A tyrosine held between two phenylalanines, near the end of a target helix, was the most distinctive feature of the site studied here. The target was a bacterial protein containing an anticodon-binding domain of the class I aminoacyl-tRNA synthetase type, a domain that in such enzymes helps to recognise tRNA. The binder was a minibinder of 63 residues. Every binding label below rests on computed interface scores and not on experiment, and the structures were likewise modelled.

Target sequence: MIVKTLQERAKTIREMAEGAAFYFRETIEYDPKAAEKFLTADSAPLFDSLAERLTALEGFTEAEIEKVFNSIMEETGLKLGKIAQPVRVALTGTTISPGIFETMEALGKEATLGRLKAASKHAMGPAGA

Starting binder sequence: SGYFARRFANESEDIRILAATADEGQEELIRLAGPRANEPRTQKGLRIAYRAMEEKLEEWANQ

Predicted complex (target, then binder):
Amino acid sequence: MIVKTLQERAKTIREMAEGAAFYFRETIEYDPKAAEKFLTADSAPLFDSLAERLTALEGFTEAEIEKVFNSIMEETGLKLGKIAQPVRVALTGTTISPGIFETMEALGKEATLGRLKAASKHAMGPAGA
Amino acid sequence: SGYFARRFANESEDIRILAATADEGQEELIRLAGPRANEPRTQKGLRIAYRAMEEKLEEWANQ
Repeated sequence: MIVKTLQERAKTIREMAEGAAFYFRETIEYDPKAAEKFLTADSAPLFDSLAERLTALEGFTEAEIEKVFNSIMEETGLKLGKIAQPVRVALTGTTISPGIFETMEALGKEATLGRLKAASKHAMGPAGA
Repeated sequence: SGYFARRFANESEDIRILAATADEGQEELIRLAGPRANEPRTQKGLRIAYRAMEEKLEEWANQ
């Protein structure tokens, strides 16, 4: 019991540290299975629309970012998970990450937009090396 | 000793072990950041990670 709890907690701490690496990478390396599933041609319009709306924000806060996602959900009928999972892969390279809105605020507008644009290009295939 | 080991030095042995684990995580993040360690985005990302680990250690220490 006690040894198992310590091992589980140590794993949690290591995962929290490893999960922060995407904040300071220059480019994102995608998990191949996550990219195959979520960075598809169907996702490119989502990334482009989201990037356009985020560009228009005067404040790049968790609350304002969430409002953008809510608007997309209302306009498209998509549930949050259908939007957030492709975006998580675009921003972090994986589908396992902490809150997406907090992540976007911390990453900042410029980096977020750059990664959404790179993900859109990836989803449409190589655009010319 | 690193920040977490010093911050939690007076806690139980289990908490001190977890604090050392957090220090190892911090060292790896700084190594990965490399020459970019002083960039504003890198510093912000590191601060969020450190605060998250610190809050978790505090939560466990108070149980």

The aromatic run was F22, Y23 and F24 of the target. Before it on the target's helical surface came L6, R9, A10, I13, M16, A17 and A20, a largely apolar strip with a positive charge at R9. Beyond it lay a second patch, formed by P98, E102, E105, A106 and the loop residue G108. The starting binder covered this surface mainly with two helices. From its helix 2, L18 and L29 reached the apolar strip; from its helix 3, M53, L57 and W60 met I13 and its neighbours, while R41 sat near the aromatic run. This design was the first template.

The first variant carried M53Y, in the middle of binder helix 3. The substitution was predicted to be unfavorable for binding, and the template was kept. M53 had rested against target residues I13 and M16; Y53 kept both and added A17. Elsewhere, binder R36 lost its contact with F24, and L29 exchanged A17 for A21. The local contacts did not explain the decline, although the added polar hydroxyl may have suited this apolar patch less well than methionine.

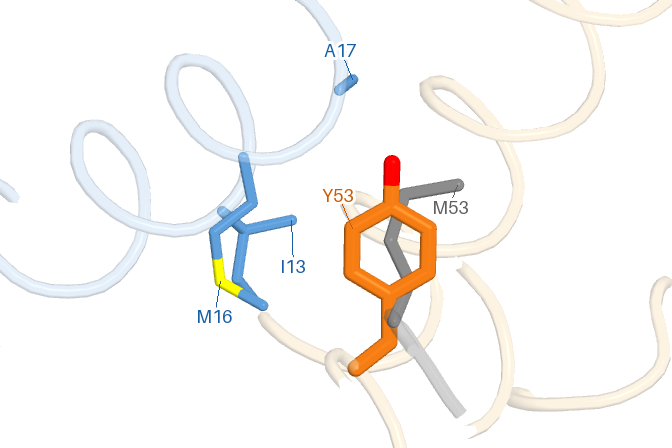
Close-up of M53Y, with the old side chain in gray, the new one in orange and target residues I13, M16 and A17 in blue. Each close-up shows one of several predicted models, with close polar atoms joined by dashes; some don't hold up in repeat predictions, and the text doesn't count them.

R41I was tried next, at the start of binder helix 3. When it was introduced into the template, predicted binding declined, so R41 stayed. The arginine side chain had hydrogen-bonded to the backbone of target Y23 and R25 and had touched L107 and A111, with the like charge of R115 nearby. I41 retained only L107. Isoleucine removed the charge conflict, but its side chain cannot hydrogen-bond, and that loss probably outweighed the relief.

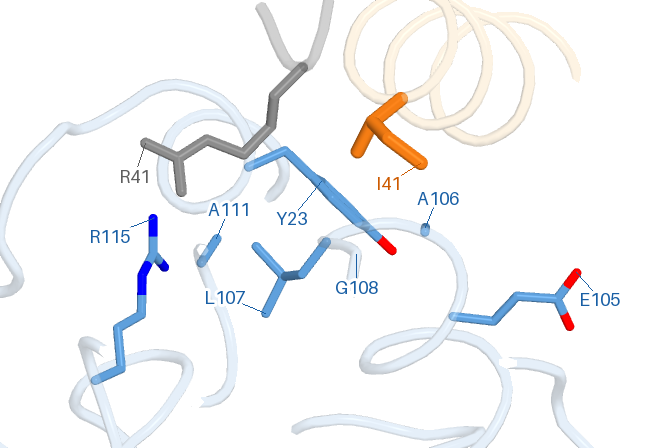
Close-up of R41I beside target residues Y23, E105, A106, L107, G108, A111 and R115.

A double variant, L18M+L57F, altered one apolar residue on each binder helix. For this variant, the predicted affinity declined, and neither substitution was carried forward. M18 touched the same target residues as L18 had (L6, R9 and A10), and F57 still met I13, as L57 had. There were even gains elsewhere, including a salt bridge from binder R36 to target E26. The contacts therefore gave no reason for the result, and because the two changes were made together, neither could be blamed separately.

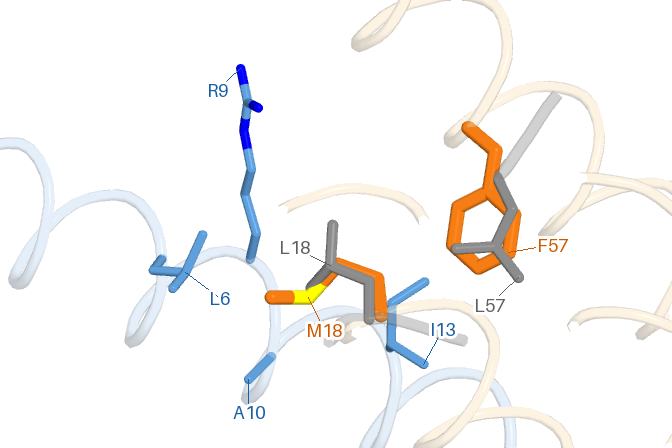
Close-up of L18M and L57F with target residues L6, R9, A10 and I13.

The pair A49M+W60Y placed a longer apolar side chain in the middle of helix 3 and a smaller aromatic one near its end. With both introduced, the predicted verdict was improvement, and the double variant became the template. A49 had made only marginal contact with target A20, whereas M49 rested firmly against it. W60 had covered R9, T12 and I13; Y60 kept R9 and I13 but gave up T12. Binder M53 also gained A17. The fuller contact at A20 may have contributed, but the share of each substitution remained unknown.

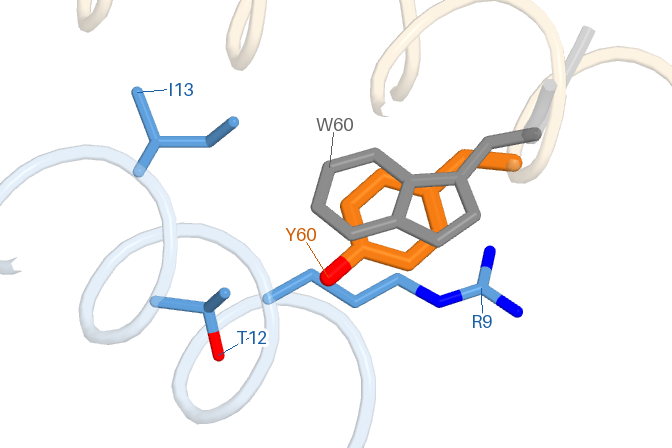
Close-up of W60Y with target residues R9, T12 and I13.

A52E introduced a negative charge on helix 3, close to the target's second patch. It was predicted to be favorable for binding, and E52 was carried forward. A52 had only grazed M16, while the longer E52 reached P98. It also lay near E102, a like charge that would ordinarily count against it. The extra reach to P98 may have helped, but the contacts accounted for the gain only in part.

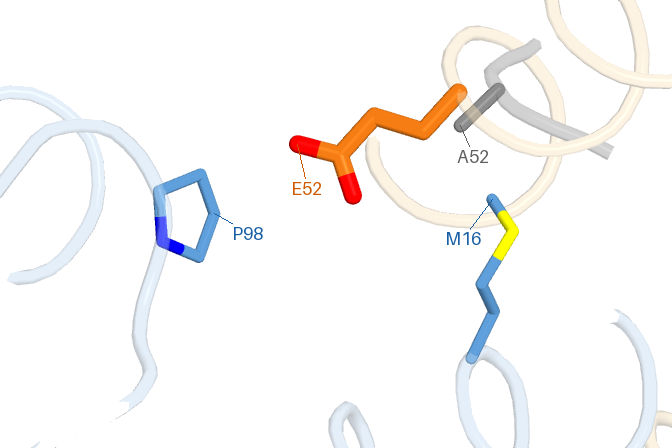
Close-up of A52E with target residues M16 and P98.

M53Y was then tested again, now alongside M49, E52 and Y60. When it was introduced into this template, predicted binding declined once more, and M53 was retained. The methionine had by this stage been touching I13, M16 and A17; the tyrosine kept the first two and lost A17. Binder L57 also lost I13, and the side chain of R41 lost its hydrogen bond to the backbone of Y23. Lost apolar contact was a plausible reason, though here the changes extended beyond position 53.

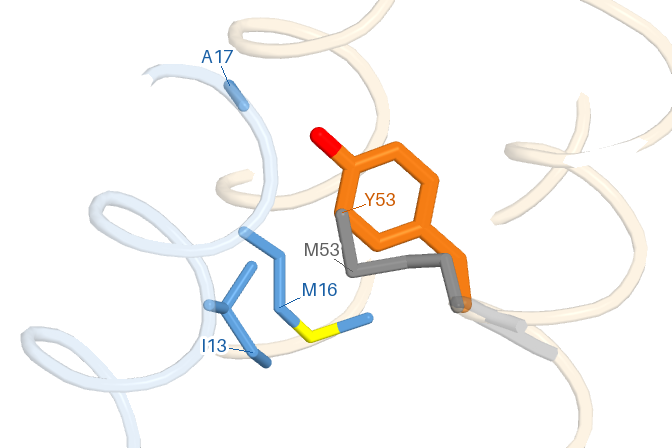
Close-up of M53Y in the later template, with target residues I13, M16 and A17.

The following variant combined the same M53Y with G45F, which put a large aromatic side chain on helix 3 opposite the target's aromatic run. For G45F+M53Y, the predicted affinity improved, and the pair entered the template. G45, having no side chain, had barely met Y23 and F24. F45 lay against A20, F22, Y23, F24 and A106. Y53 touched I13 and M16 and now hydrogen-bonded to the backbone of A17. Since M53Y alone had been predicted to weaken this same template, the gain probably depended on F45, whose broad aromatic surface suited such neighbours. G45F was never tested alone, however, so a joint effect remained possible.

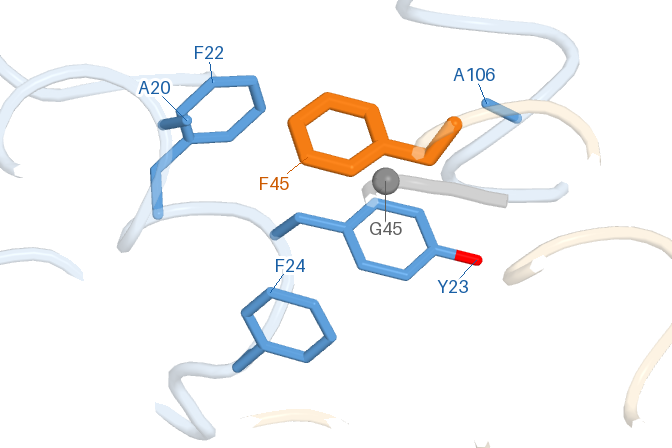
Close-up of G45F with target residues A20, F22, Y23, F24 and A106.

R41N returned to the start of helix 3, with a shorter and uncharged polar residue. With this substitution, the predicted verdict was improvement, and N41 was adopted. In the template, the R41 side chain had hydrogen-bonded to the backbone of A106 and touched A106 and G108, while the binder's own backbone at this position hydrogen-bonded to Y23. N41 preserved all of these except the contact with G108. Asparagine kept the polarity that isoleucine had lacked and dispensed with arginine's positive charge, which may explain why it fared better than either.

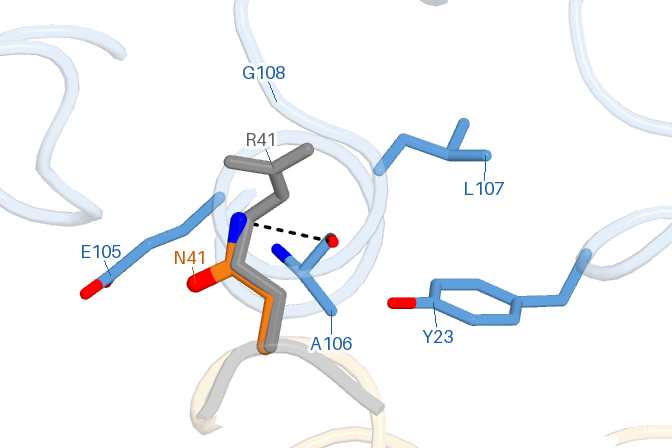
Close-up of R41N with target residues Y23, E105, A106, L107 and G108.

E52F exchanged the acid at position 52 for a large aromatic residue. It was predicted to be strongly unfavorable for binding, and E52 was kept. F52 made more contacts than the glutamate had, touching M16, S97 and P98 where E52 had met P98 alone beside the like charge of E102. Yet binder L29 lost A17 and F24, and L18 lost I13. Extra apolar surface here evidently did not compensate in the model; a bulky, greasy side chain may have fitted poorly at a place where a charged one was accepted.

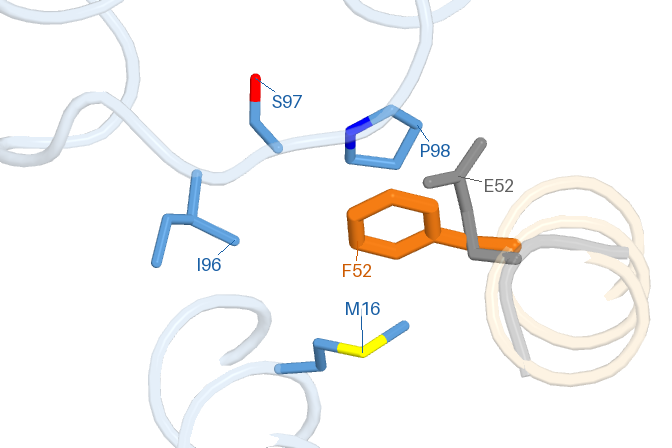
Close-up of E52F with target residues M16, I96, S97 and P98.

Y60Q removed the aromatic ring near the end of helix 3. When it was introduced into the template, predicted binding declined sharply, and Y60 remained. The tyrosine had lain against R9 and I13. No reliable placement of the variant on the target was obtained, so its new contacts could not be read. Glutamine is polar and lacks a ring, and it was probably a poor substitute beside apolar I13.

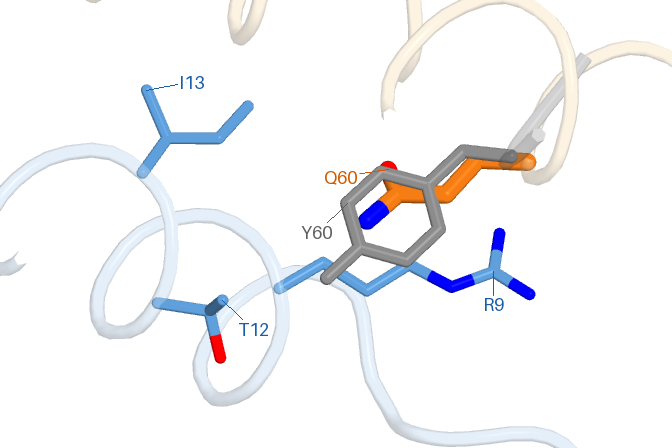
Close-up of Y60Q, with the variant laid onto the earlier design's pose, near target residues R9, T12 and I13.

Y53R placed a positive charge where the tyrosine had been. For this variant, the predicted affinity declined, and the template did not change. Y53 had touched I13 and M16 and hydrogen-bonded to the backbone of A17; R53 kept only M16. Binder L18 also lost I13, and L29 lost F24, although T42 gained F24. A charged side chain was probably less at ease than an aromatic one against I13 and M16.

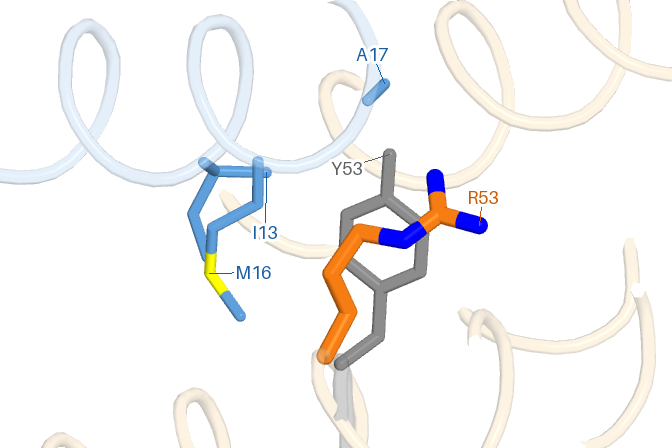
Close-up of Y53R with target residues I13, M16 and A17.

L32P+Y60F changed helix 2 and helix 3 together. With both introduced, the predicted verdict was severe impairment, and neither was retained. L32 had rested against F24, and Y60 against R9 and I13. Once again the model gave no dependable pose, leaving the new contacts undefined. Proline generally disfavors the interior of a helix, so L32P was a likely source of the damage, but the pairing left the effect of Y60F unresolved.

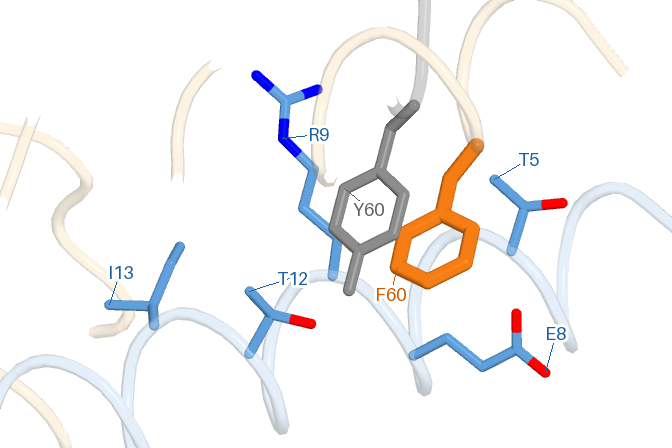
Close-up of Y60F with target residues T5, E8, R9, T12 and I13.

Q63V concerned the last residue of the binder, in a loop. It was predicted to be neutral for binding, and Q63 was kept. Q63 had hydrogen-bonded to target R9, whereas V63 made no lasting contact with the target. Binder M49 gained M16. That the hydrogen bond could vanish without a predicted penalty suggested that it contributed little at this chain end.

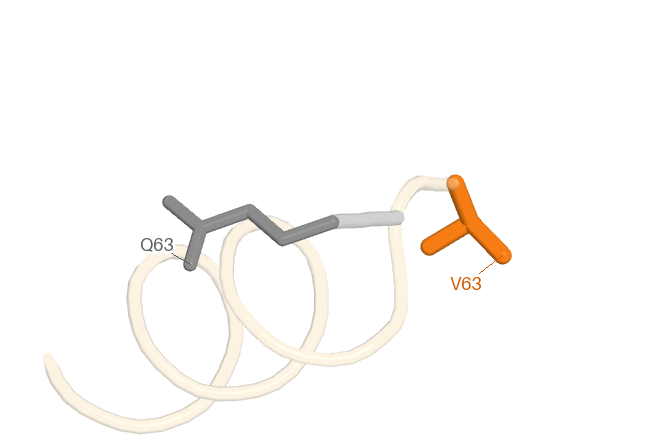
Close-up of Q63V, with the old binder laid onto the new pose and no target residue close enough to be drawn.

Q63E put a negative charge at the same terminal position. When it was introduced into the template, predicted binding held steady, and Q63 again stayed. The hydrogen bond to R9 was replaced by a salt bridge to the same residue, and M49 again gained M16. Opposite charges suit each other, but the pairing brought no predicted advantage, in keeping with a position of small influence.

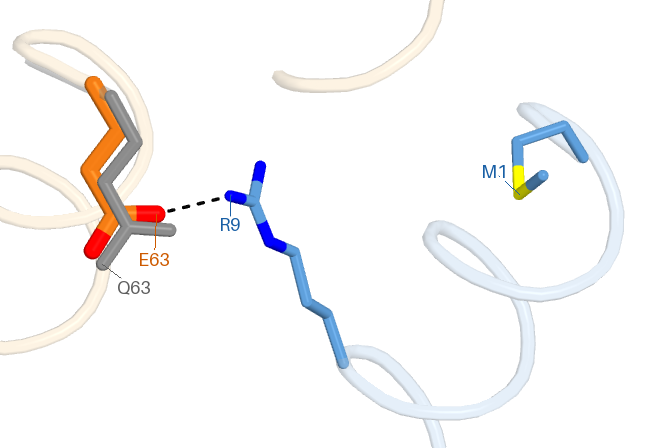
Close-up of Q63E with target residues M1 and R9.

F45R replaced the phenylalanine facing the aromatic run with a long, charged side chain. For this variant, the predicted affinity declined greatly, and F45 was kept. R45 still touched Y23 and F24 but lost A20, F22 and A106. The backbone hydrogen bonds from binder N41 and T42 to Y23 disappeared as well, along with N41's contact with A106. A positive charge was probably a poor replacement for an aromatic ring in this largely apolar setting.

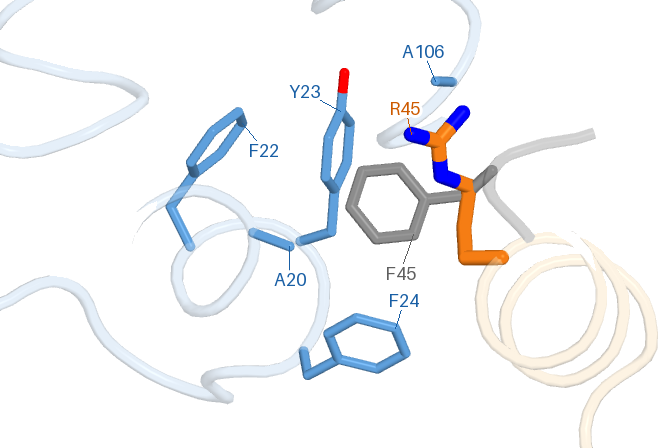
Close-up of F45R with target residues A20, F22, Y23, F24 and A106.

F45M offered an apolar but non-aromatic alternative at that position. It was predicted to be strongly unfavorable for binding, and the template stood. M45 kept A20, F22 and Y23 but lost F24 and A106, while binder L29 lost A17. Since methionine is itself apolar, greasiness alone did not appear sufficient; the breadth of the aromatic ring was the likelier advantage of phenylalanine.

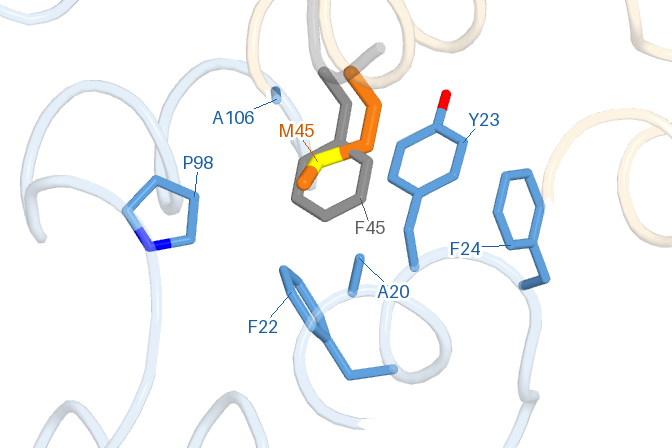
Close-up of F45M with target residues A20, F22, Y23, F24, P98 and A106.

The best design overall was therefore the template reached with R41N. It carried R41N, G45F, A49M, A52E, M53Y and W60Y, and was predicted to bind far better than the starting binder.

Final binder sequence: SGYFARRFANESEDIRILAATADEGQEELIRLAGPRANEPNTQKFLRIMYREYEEKLEEYANQ

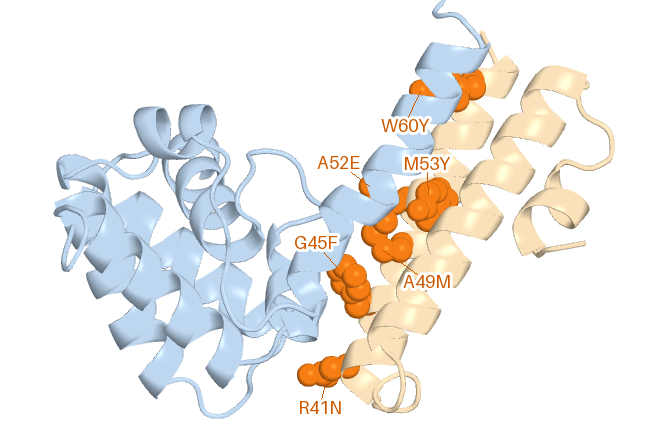
The whole final complex, with the target in pale blue, the binder in pale orange and the side chains that differ from the start shown as orange spheres.

Taken together, the predictions favored a binder whose helix 3 placed a broad aromatic residue against A20, F22, Y23, F24 and A106 of the target. Position 45 carried the clearest requirement: phenylalanine was preferred, and both arginine and methionine were predicted to be much worse. Beside it, position 41 favored a small, uncharged polar residue able to hydrogen-bond to the backbone of A106; arginine was acceptable but weaker, and isoleucine was poor in the earlier template.

Position 53, facing I13, M16 and A17, depended on its surroundings. Methionine was preferred to tyrosine while position 45 was glycine, tyrosine was accepted together with F45, and arginine was then disfavored. At position 60, against R9 and I13, an aromatic residue appeared valuable, since glutamine was predicted to be far worse. Tyrosine's advantage over tryptophan was not isolated from A49M, nor was phenylalanine tested there without L32P. Methionine at position 49 gave fuller contact with A20, with the same reservation about its partner.

At position 52, near P98 and E102, glutamate was preferred to alanine, and phenylalanine was to be avoided despite its additional contacts. Position 63 tolerated glutamine, valine or glutamate equally, so a polar link to R9 there seemed dispensable. The leucines at 18 and 57 were best left alone as a pair, and proline within helix 2 was a risk, although its effect was never separated from that of Y60F. Contacts with L6, A10 and A17 from helix 2 persisted in the final model, but most of the residues making them were never varied, and their importance was only inferred. Whether any of these designs binds in reality remained unknown.